Engineer: I have a nanobody design against the UPF0225 protein plu2503 from Photorhabdus laumondii subsp. laumondii.

Target: MTELCPCGSGIDFADCCSPYLQNIKFAQTAESLMRSRYSAYVKHNADYLITSWHPDCQAEKWRLDIEQSFIVTQWLGLNVITTEKGENDNEAYVEFSACFLDQKSQDKQLIHERSRFLRIDQHWYYIDGVKPIDGIKPQIGRNSPCPCGSGKKYKKCCG

Starting nanobody: EVQLLESGGGEVQPGGSLRLSCAASGFTSSFSTESWYRQAPGKQREWVSVIKVDGSTYYAESVKGRFTISRDNAKNTLYLQMSSLRAEDTAVYYCVRHLRFRIFHQELTYEYWGQGTLVTVKP

Folding the sequences together gives this model.
Amino acid sequence: MTELCPCGSGIDFADCCSPYLQNIKFAQTAESLMRSRYSAYVKHNADYLITSWHPDCQAEKWRLDIEQSFIVTQWLGLNVITTEKGENDNEAYVEFSACFLDQKSQDKQLIHERSRFLRIDQHWYYIDGVKPIDGIKPQIGRNSPCPCGSGKKYKKCCG
Amino acid sequence: EVQLLESGGGEVQPGGSLRLSCAASGFTSSFSTESWYRQAPGKQREWVSVIKVDGSTYYAESVKGRFTISRDNAKNTLYLQMSSLRAEDTAVYYCVRHLRFRIFHQELTYEYWGQGTLVTVKP
Repeated sequence: MTELCPCGSGIDFADCCSPYLQNIKFAQTAESLMRSRYSAYVKHNADYLITSWHPDCQAEKWRLDIEQSFIVTQWLGLNVITTEKGENDNEAYVEFSACFLDQKSQDKQLIHERSRFLRIDQHWYYIDGVKPIDGIKPQIGRNSPCPCGSGKKYKKCCG
Repeated sequence: EVQLLESGGGEVQPGGSLRLSCAASGFTSSFSTESWYRQAPGKQREWVSVIKVDGSTYYAESVKGRFTISRDNAKNTLYLQMSSLRAEDTAVYYCVRHLRFRIFHQELTYEYWGQGTLVTVKP
């Protein structure tokens, strides 16, 4: 009830992502959609993930794979790295990293993605994403500090 | 937490039969590929059989016609019915499950192995 939002905003969950997950509010920026989708992974809300995926993805086909992720992951944190406008006001990008504990291996794993979001009729949707490539020189080297905030090297923490 | 536990191994005379079981916990199995492998003493591990998500089954030539793979989704249990057993079937038998999942844009697969159960076919 006084739980901080899993998305890392520093705001109580009830005042941050919970209204989006309950369909009381709709995200007005790509970043808020990204944070709400991360919270949906933490809260095991497959319906929100599917309905917030761009319709062209037909994400219902992935329901079982999404739900299986809930079993194998324990999320540890989200770090929104940057946001960028796309070619117009209806396209945006969010680069983020997210760390989870792999329930099988007990090793930490890092997801690093530059995600693309599209707005249709005033609603934002997640459509696709890529891992940042070496030509963009990611800040996360194997021996660099881990983005999860542990203070350990990336290779020895989330790598 | 995902776990696989084999049972049903033991000693048997040539020509005999055994039924191996692999109980899974921690996930629903109907969208997983499930396999049996075996490792005889001093040999490399070898594939024995697979049952795919769609229910299709395949067998190594050395066991075809003698072994039957099946599963019970309600019990989340994989089976290997072995008949007409031969000395060369002596091995530790392992069940294996491939778990597919999706996080954001990424599709991932983890491979889970059981601890194994020993089958001994006496000379």

How does it sit?

Analyst: Every structure and binding outcome here is a computational prediction, not a measurement. Numbering is sequential along each chain, with no antibody scheme.

The nanobody leads with its CDR3 loop. Its Ile103 and Phe104 lie in a hydrophobic pocket that includes target Met34, Tyr41, Trp75, Phe96 and Ile111. Binder residues 99 to 102 run along the target helix carrying Trp62, Asp65 and Gln68, while binder His105 hydrogen-bonds through its backbone to target Glu113 and Tyr126.

Engineer: Does changing the binder's arginine 100 to asparagine, phenylalanine 101 to arginine and phenylalanine 104 to valine compromise binding relative to this baseline?

Analyst: Yes, it severely compromises predicted binding. No reliable pose emerges, so I can only infer why. Valine is probably too short for the pocket, and the other changes remove a salt bridge to target Asp65 and a ring lying against the helix.

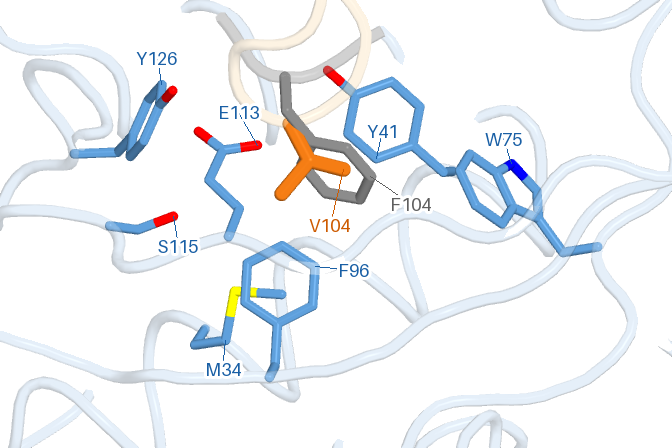
Phenylalanine 104 to valine, with the old side chain gray, the new one orange, and target residues including Met34, Tyr41, Trp75 and Phe96 blue. Each close-up shows one of several predicted models, with close polar atoms joined by dashes; the discussion ignores those that don't recur across predictions.

Engineer: Is changing glycine 26 to leucine, phenylalanine 27 to histidine and arginine 100 to lysine harmful or helpful?

Analyst: Neither, the predictions suggest, so the baseline stays. Lysine still rests against target Asp65 without the salt bridge, and its backbone bonds to target Gln68. The two CDR1 residues only graze the target beforehand, so they probably have little to lose.

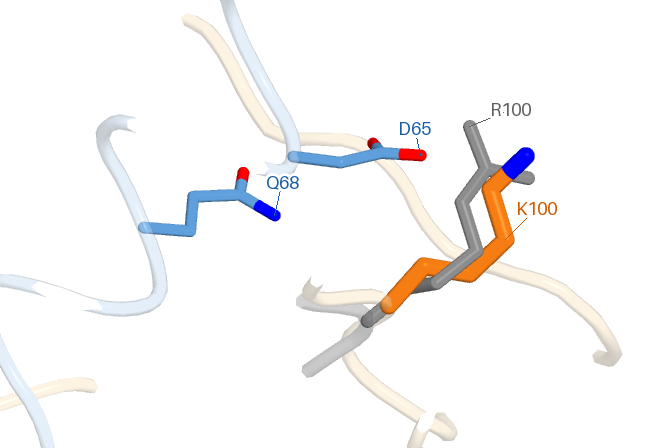
Arginine 100 to lysine, beside target Asp65 and Gln68.

Engineer: Tell me if changing histidine 105 to glycine, glutamine 106 to threonine and tyrosine 110 to phenylalanine compromises binding.

Analyst: It doesn't; it greatly strengthens predicted binding, and this becomes the baseline. Glycine keeps the backbone bonds to target Glu113 and Tyr126, and threonine adds backbone and side-chain bonds to that glutamate. Binder Phe110 gives up a hydrogen bond to target Asp102 but lies against it and target Val72 and Phe100. Better polar pairing and hydrophobic packing may both contribute, though the trial doesn't separate them.

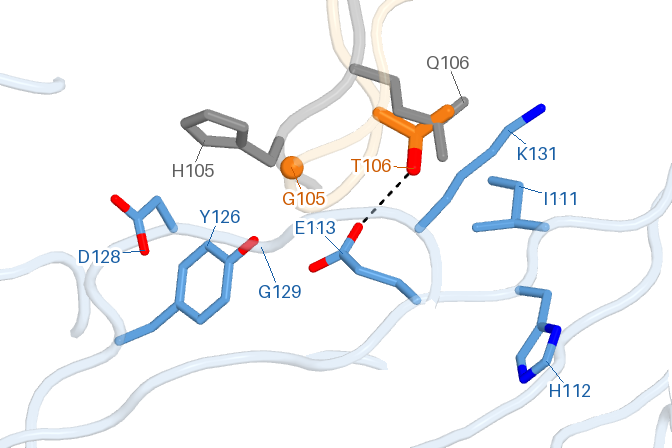
Histidine 105 to glycine and glutamine 106 to threonine, near target Ile111, Glu113 and Tyr126.

Engineer: With isoleucine 103 to glutamine, phenylalanine 104 to isoleucine and phenylalanine 110 to histidine, is binding tightened or loosened?

Analyst: Greatly loosened, by the look of the prediction, with no dependable pose. All three original residues cover hydrophobic target surface. Making two polar and removing the pocket's ring plausibly undermines that packing.

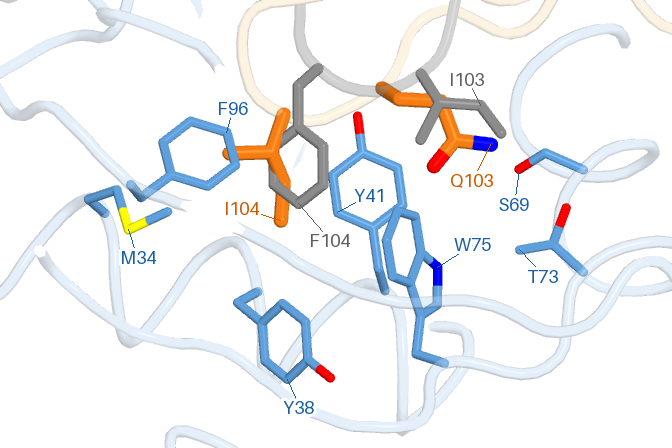
Isoleucine 103 to glutamine and phenylalanine 104 to isoleucine, among target Tyr38, Tyr41, Trp75 and Phe96.

Engineer: Would ordering phenylalanine 101 to leucine with leucine 108 to isoleucine give me a better binder?

Analyst: Yes, a slightly better one is predicted, and both carry forward. Leucine touches target Asp65, Gln68 and Ser69 just as the ring does, so an aromatic seems unnecessary there. Isoleucine keeps target Ile111 but leaves target Phe100. In CDR1, binder Thr28 and Ser29 gain hydrogen bonds to the helix as Thr28 loses packing.

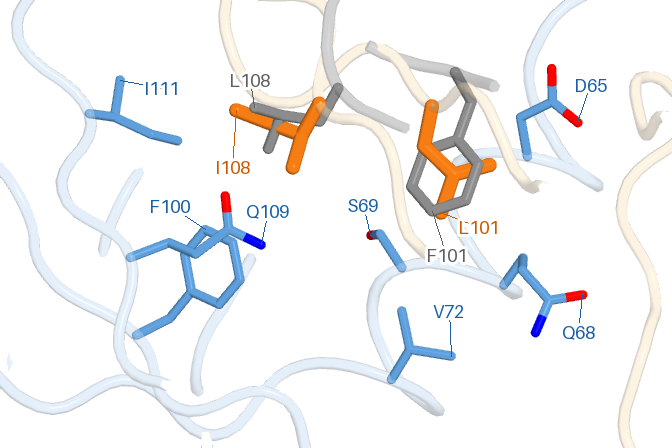
Phenylalanine 101 to leucine and leucine 108 to isoleucine, with target Asp65, Gln68, Ser69, Phe100 and Ile111.

Engineer: Is the variant with glutamate 34 to aspartate and histidine 98 to lysine worse at binding than the baseline?

Analyst: No, it is computed to be slightly better, and both changes stay. Neither position makes lasting contact with the target, before or after, and binder Tyr112 loses a hydrogen bond to target Asp102. The contacts don't explain this gain.

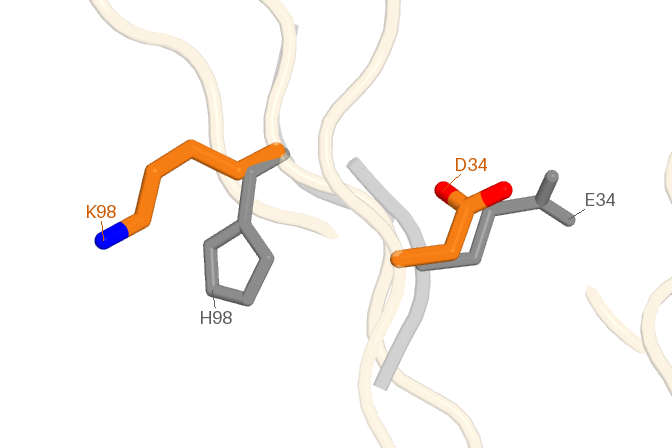
Glutamate 34 to aspartate and histidine 98 to lysine, with no target residue near enough to draw.

Engineer: Does changing serine 30 to arginine and threonine 106 to serine compromise binding?

Analyst: Yes, it compromises modelled binding. Arginine reaches target Leu64, but binder Gly26 and Thr28 lose hydrogen bonds to the helix. Serine, lacking threonine's methyl, loses the packing on target Ile111 and the bonds to target Glu113. Either change could be responsible.

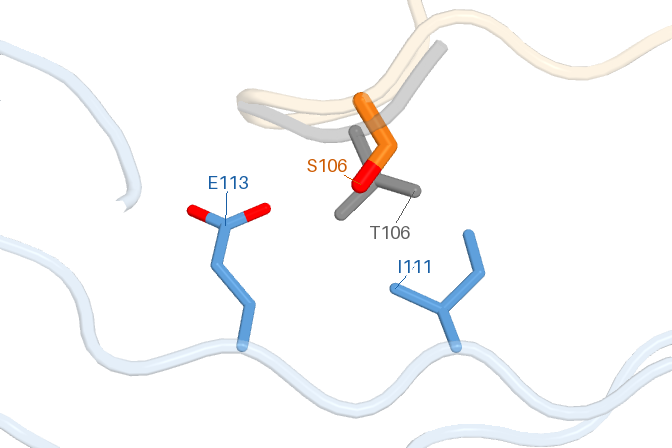
Threonine 106 to serine, beside target Ile111 and Glu113.

Engineer: Is threonine 106 to serine harmful or helpful when paired with isoleucine 108 to valine?

Analyst: Apparently neither, in the predictions, so the baseline holds. Both smaller residues merely brush the target, while binder Ile103 gains contact with target Phe100. Since serine is tolerated here, arginine 30 looks the likelier cause of the previous loss.

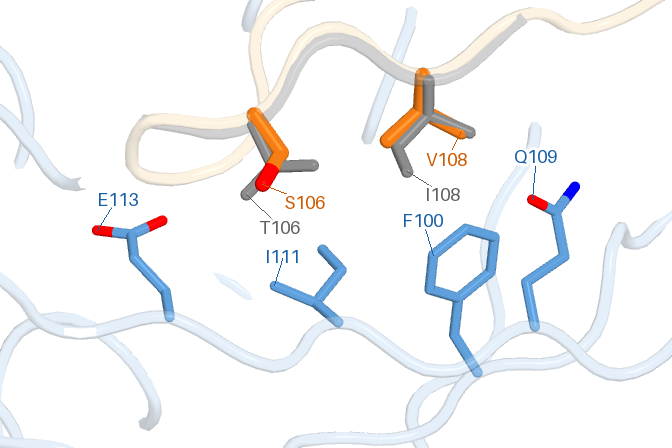
Threonine 106 to serine and isoleucine 108 to valine, near target Phe100, Gln109, Ile111 and Glu113.

Engineer: Tell me if phenylalanine 27 to arginine with isoleucine 103 to tryptophan compromises binding.

Analyst: Yes, predicted binding is badly compromised. Arginine gains a salt bridge to target Glu67, and tryptophan reaches target Tyr38, Phe96 and Ala98. Yet binder Val2 parts from target Lys104, and binder Gly26 loses its bond to target Gln68. The bulky ring may shift how the nanobody sits, though its effect isn't isolated. New contacts need not mean a better fit.

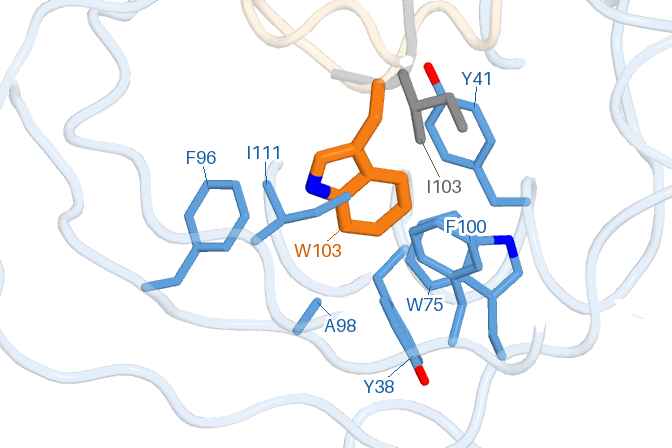
Isoleucine 103 to tryptophan, among target Tyr38, Tyr41, Trp75, Phe96 and Ile111.

Engineer: With threonine 28 to serine and arginine 102 to proline, is binding tightened or loosened?

Analyst: Sharply loosened, as modelled. Serine keeps threonine's hydrogen bonds, and proline keeps target Trp62 while trading target Trp53 for Asp65. However, binder Val2, Gly26 and Ser29 all lose contacts, which suggests a disturbance beyond the changed sites.

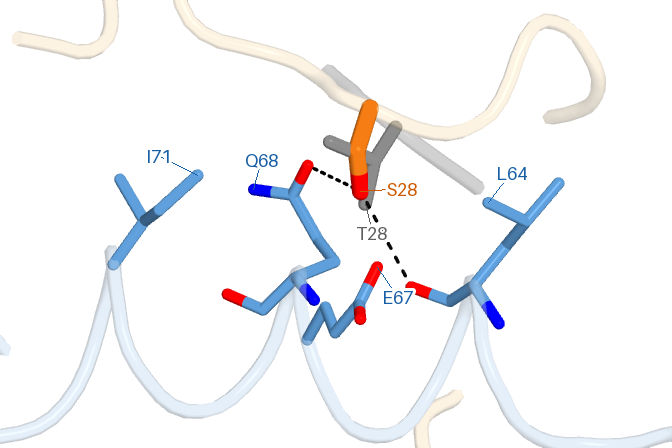
Threonine 28 to serine, beside target Leu64, Glu67, Gln68 and Ile71.

Engineer: Would ordering threonine 28 to serine, phenylalanine 31 to asparagine and threonine 106 to glutamine give me a better binder?

Analyst: No, a worse one is expected. Asparagine bonds to target Asp65 and Gln68, but serine drops the bonds to the helix backbone, and glutamine leaves target Glu113 for His112 and Lys131. Both serine 28 variants lose contacts at binder Val2, Gly26 and Ser29, hinting that threonine helps seat this region.

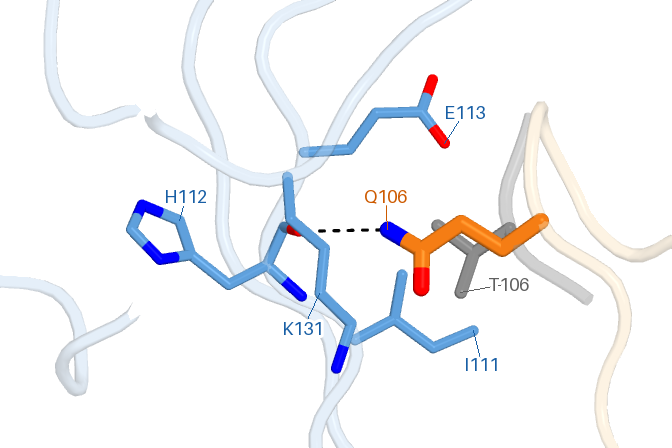
Threonine 106 to glutamine, near target Ile111, His112, Glu113 and Lys131.

Engineer: Is the variant with phenylalanine 31 to asparagine and arginine 102 to proline worse than the baseline?

Analyst: No, its predicted binding is equivalent, and it isn't adopted. Position 31 only skims target Asp65 either way, and proline again rests on target Trp62 and Asp65. Proline is therefore tolerable in this pairing, which casts more suspicion on serine 28, unless asparagine is masking a cost.

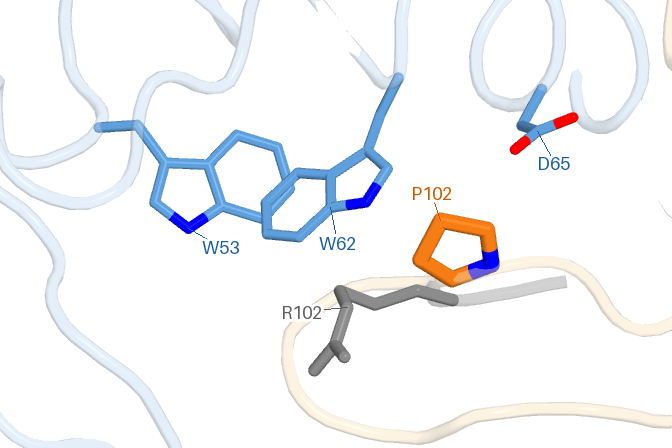
Arginine 102 to proline, beside target Trp53, Trp62 and Asp65.

Engineer: Does changing threonine 28 to glutamine and serine 29 to asparagine compromise binding?

Analyst: No, computed binding matches the baseline, which stays. Glutamine loses the bonds to the helix backbone but lies against target Gln68 and Ile71, perhaps compensating. Asparagine preserves the bond to target Asp65. Threonine evidently isn't the only option at 28.

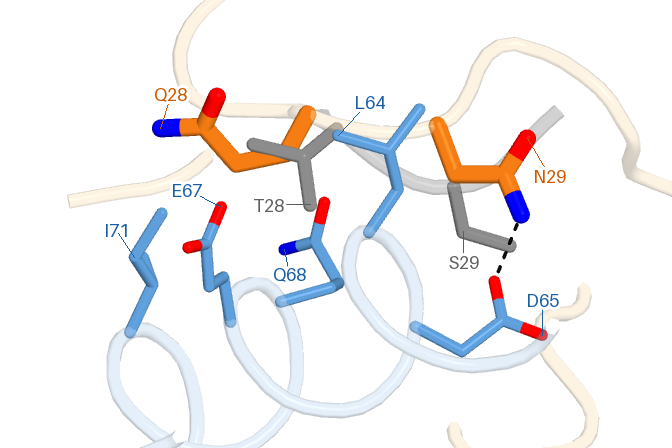
Threonine 28 to glutamine and serine 29 to asparagine, along target Leu64, Asp65, Gln68 and Ile71.

Engineer: Is serine 30 to arginine with tyrosine 58 to glutamate harmful or helpful?

Analyst: Harmful, according to the prediction. Arginine forms a salt bridge with target Asp65, but binder Thr28 loses its bonds to the helix backbone. Position 58, in CDR2, has no stable target contact either way. Both arginine 30 variants fare worse, possibly by unsettling CDR1, though neither tests it alone.

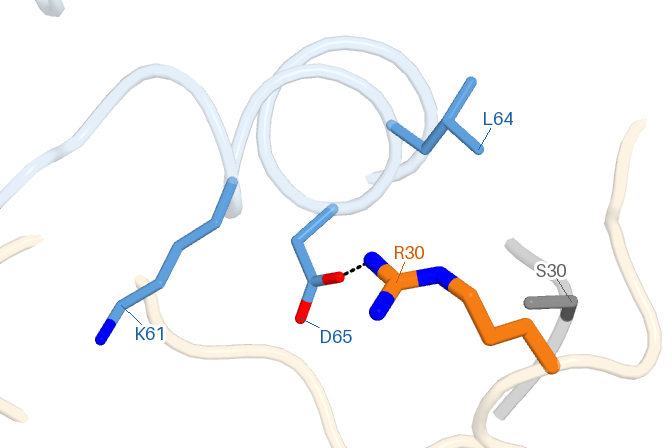
Serine 30 to arginine, near target Lys61, Leu64 and Asp65.

Engineer: Tell me if phenylalanine 104 to leucine with threonine 106 to methionine compromises binding.

Analyst: No, predicted binding is intact, though the baseline is unchanged. Leucine retains the pocket's aromatic partners and the backbone bond to target Tyr41, exchanging target Met34 for Ile111. Unlike valine and isoleucine, it branches at the same carbon as phenylalanine, which may suit the pocket. Methionine swaps the bonds to target Glu113 for packing against target Ile111 and Lys131.

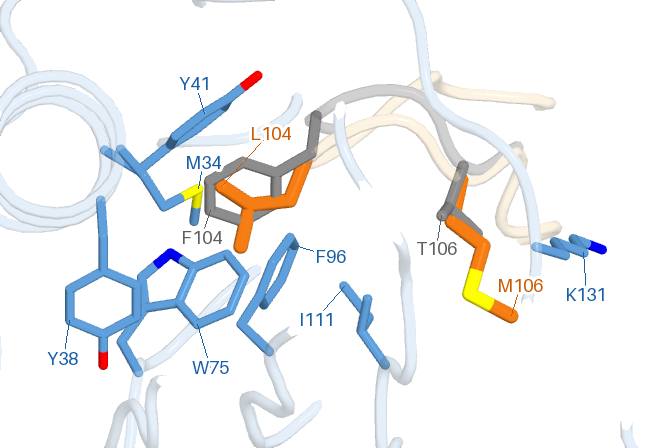
Phenylalanine 104 to leucine and threonine 106 to methionine, with target Tyr41, Trp75, Phe96, Ile111 and Lys131.

Engineer: With phenylalanine 31 to asparagine and threonine 33 to asparagine, is binding tightened or loosened?

Analyst: Tightened, going by the prediction, and both join the baseline. Position 31 still only grazes target Asp65, and 33 has no persistent contact, while binder Ser29 gains packing on that aspartate. The contacts explain little, so an effect on CDR1's shape is only a guess.

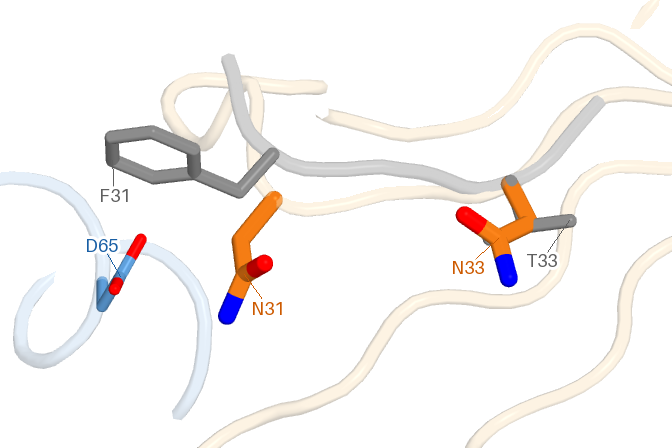
Phenylalanine 31 to asparagine and threonine 33 to asparagine, with target Asp65.

Engineer: Would ordering phenylalanine 27 to leucine with arginine 102 to valine give me a better binder?

Analyst: No, a far worse one is predicted. Leucine still touches target Gln68, but valine loses target Trp62, which both arginine and proline reach. Binder Gly26 and Thr28 also lose hydrogen bonds, so both loops may hold the helix less well.

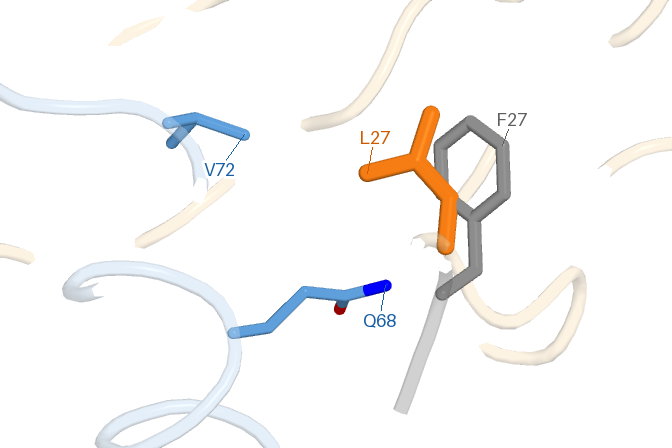
Phenylalanine 27 to leucine, beside target Gln68 and Val72.

Engineer: Which design is best overall?

Analyst: The baseline with asparagines at 31 and 33, which also carries Asp34, Lys98, Leu101, Gly105, Thr106, Ile108 and Phe110. It is predicted to bind far better than the start, with a confidently modelled interface.

Its sequence: EVQLLESGGGEVQPGGSLRLSCAASGFTSSNSNDSWYRQAPGKQREWVSVIKVDGSTYYAESVKGRFTISRDNAKNTLYLQMSSLRAEDTAVYYCVRKLRLRIFGTEITFEYWGQGTLVTVKP

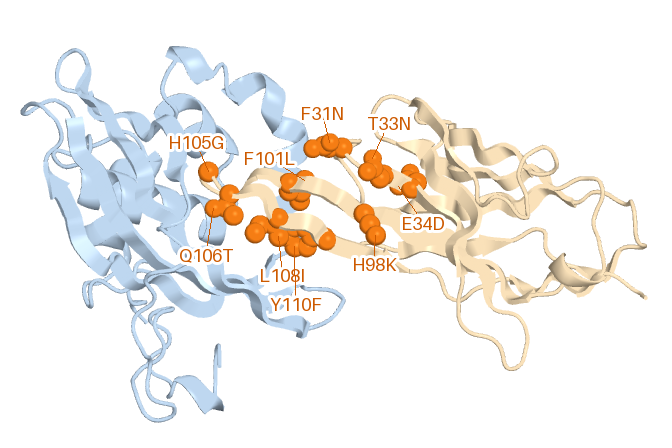
The whole final complex, with the target pale blue, the binder pale orange and side chains that differ from the start as orange spheres.

Engineer: What does this target want from a binder?

Analyst: The predictions favor hydrophobic side chains that fit its aromatic pocket: isoleucine at binder position 103, and phenylalanine or leucine at 104. The largest gain comes jointly from binder Gly105 and Thr106, bonding to target Glu113, and binder Phe110, covering target Val72 and Phe100. Position 106 also tolerates serine or methionine in the combinations tried.

Along the target helix, they favor leucine at binder 101, a residue at 102 that reaches target Trp62, and neutral hydrogen-bonding residues at 28 and 29 facing target Asp65 and Gln68, with the asparagine pair nearby.

They disfavor designs with glutamine or tryptophan at binder 103, valine or isoleucine at 104, valine at 102, arginine at 30 or serine at 28, although each appears only alongside other changes. Weaker designs also repeatedly lose CDR1's bonds to the helix and binder Val2's contact with target Lys104, so those look worth preserving ahead of any new salt bridge.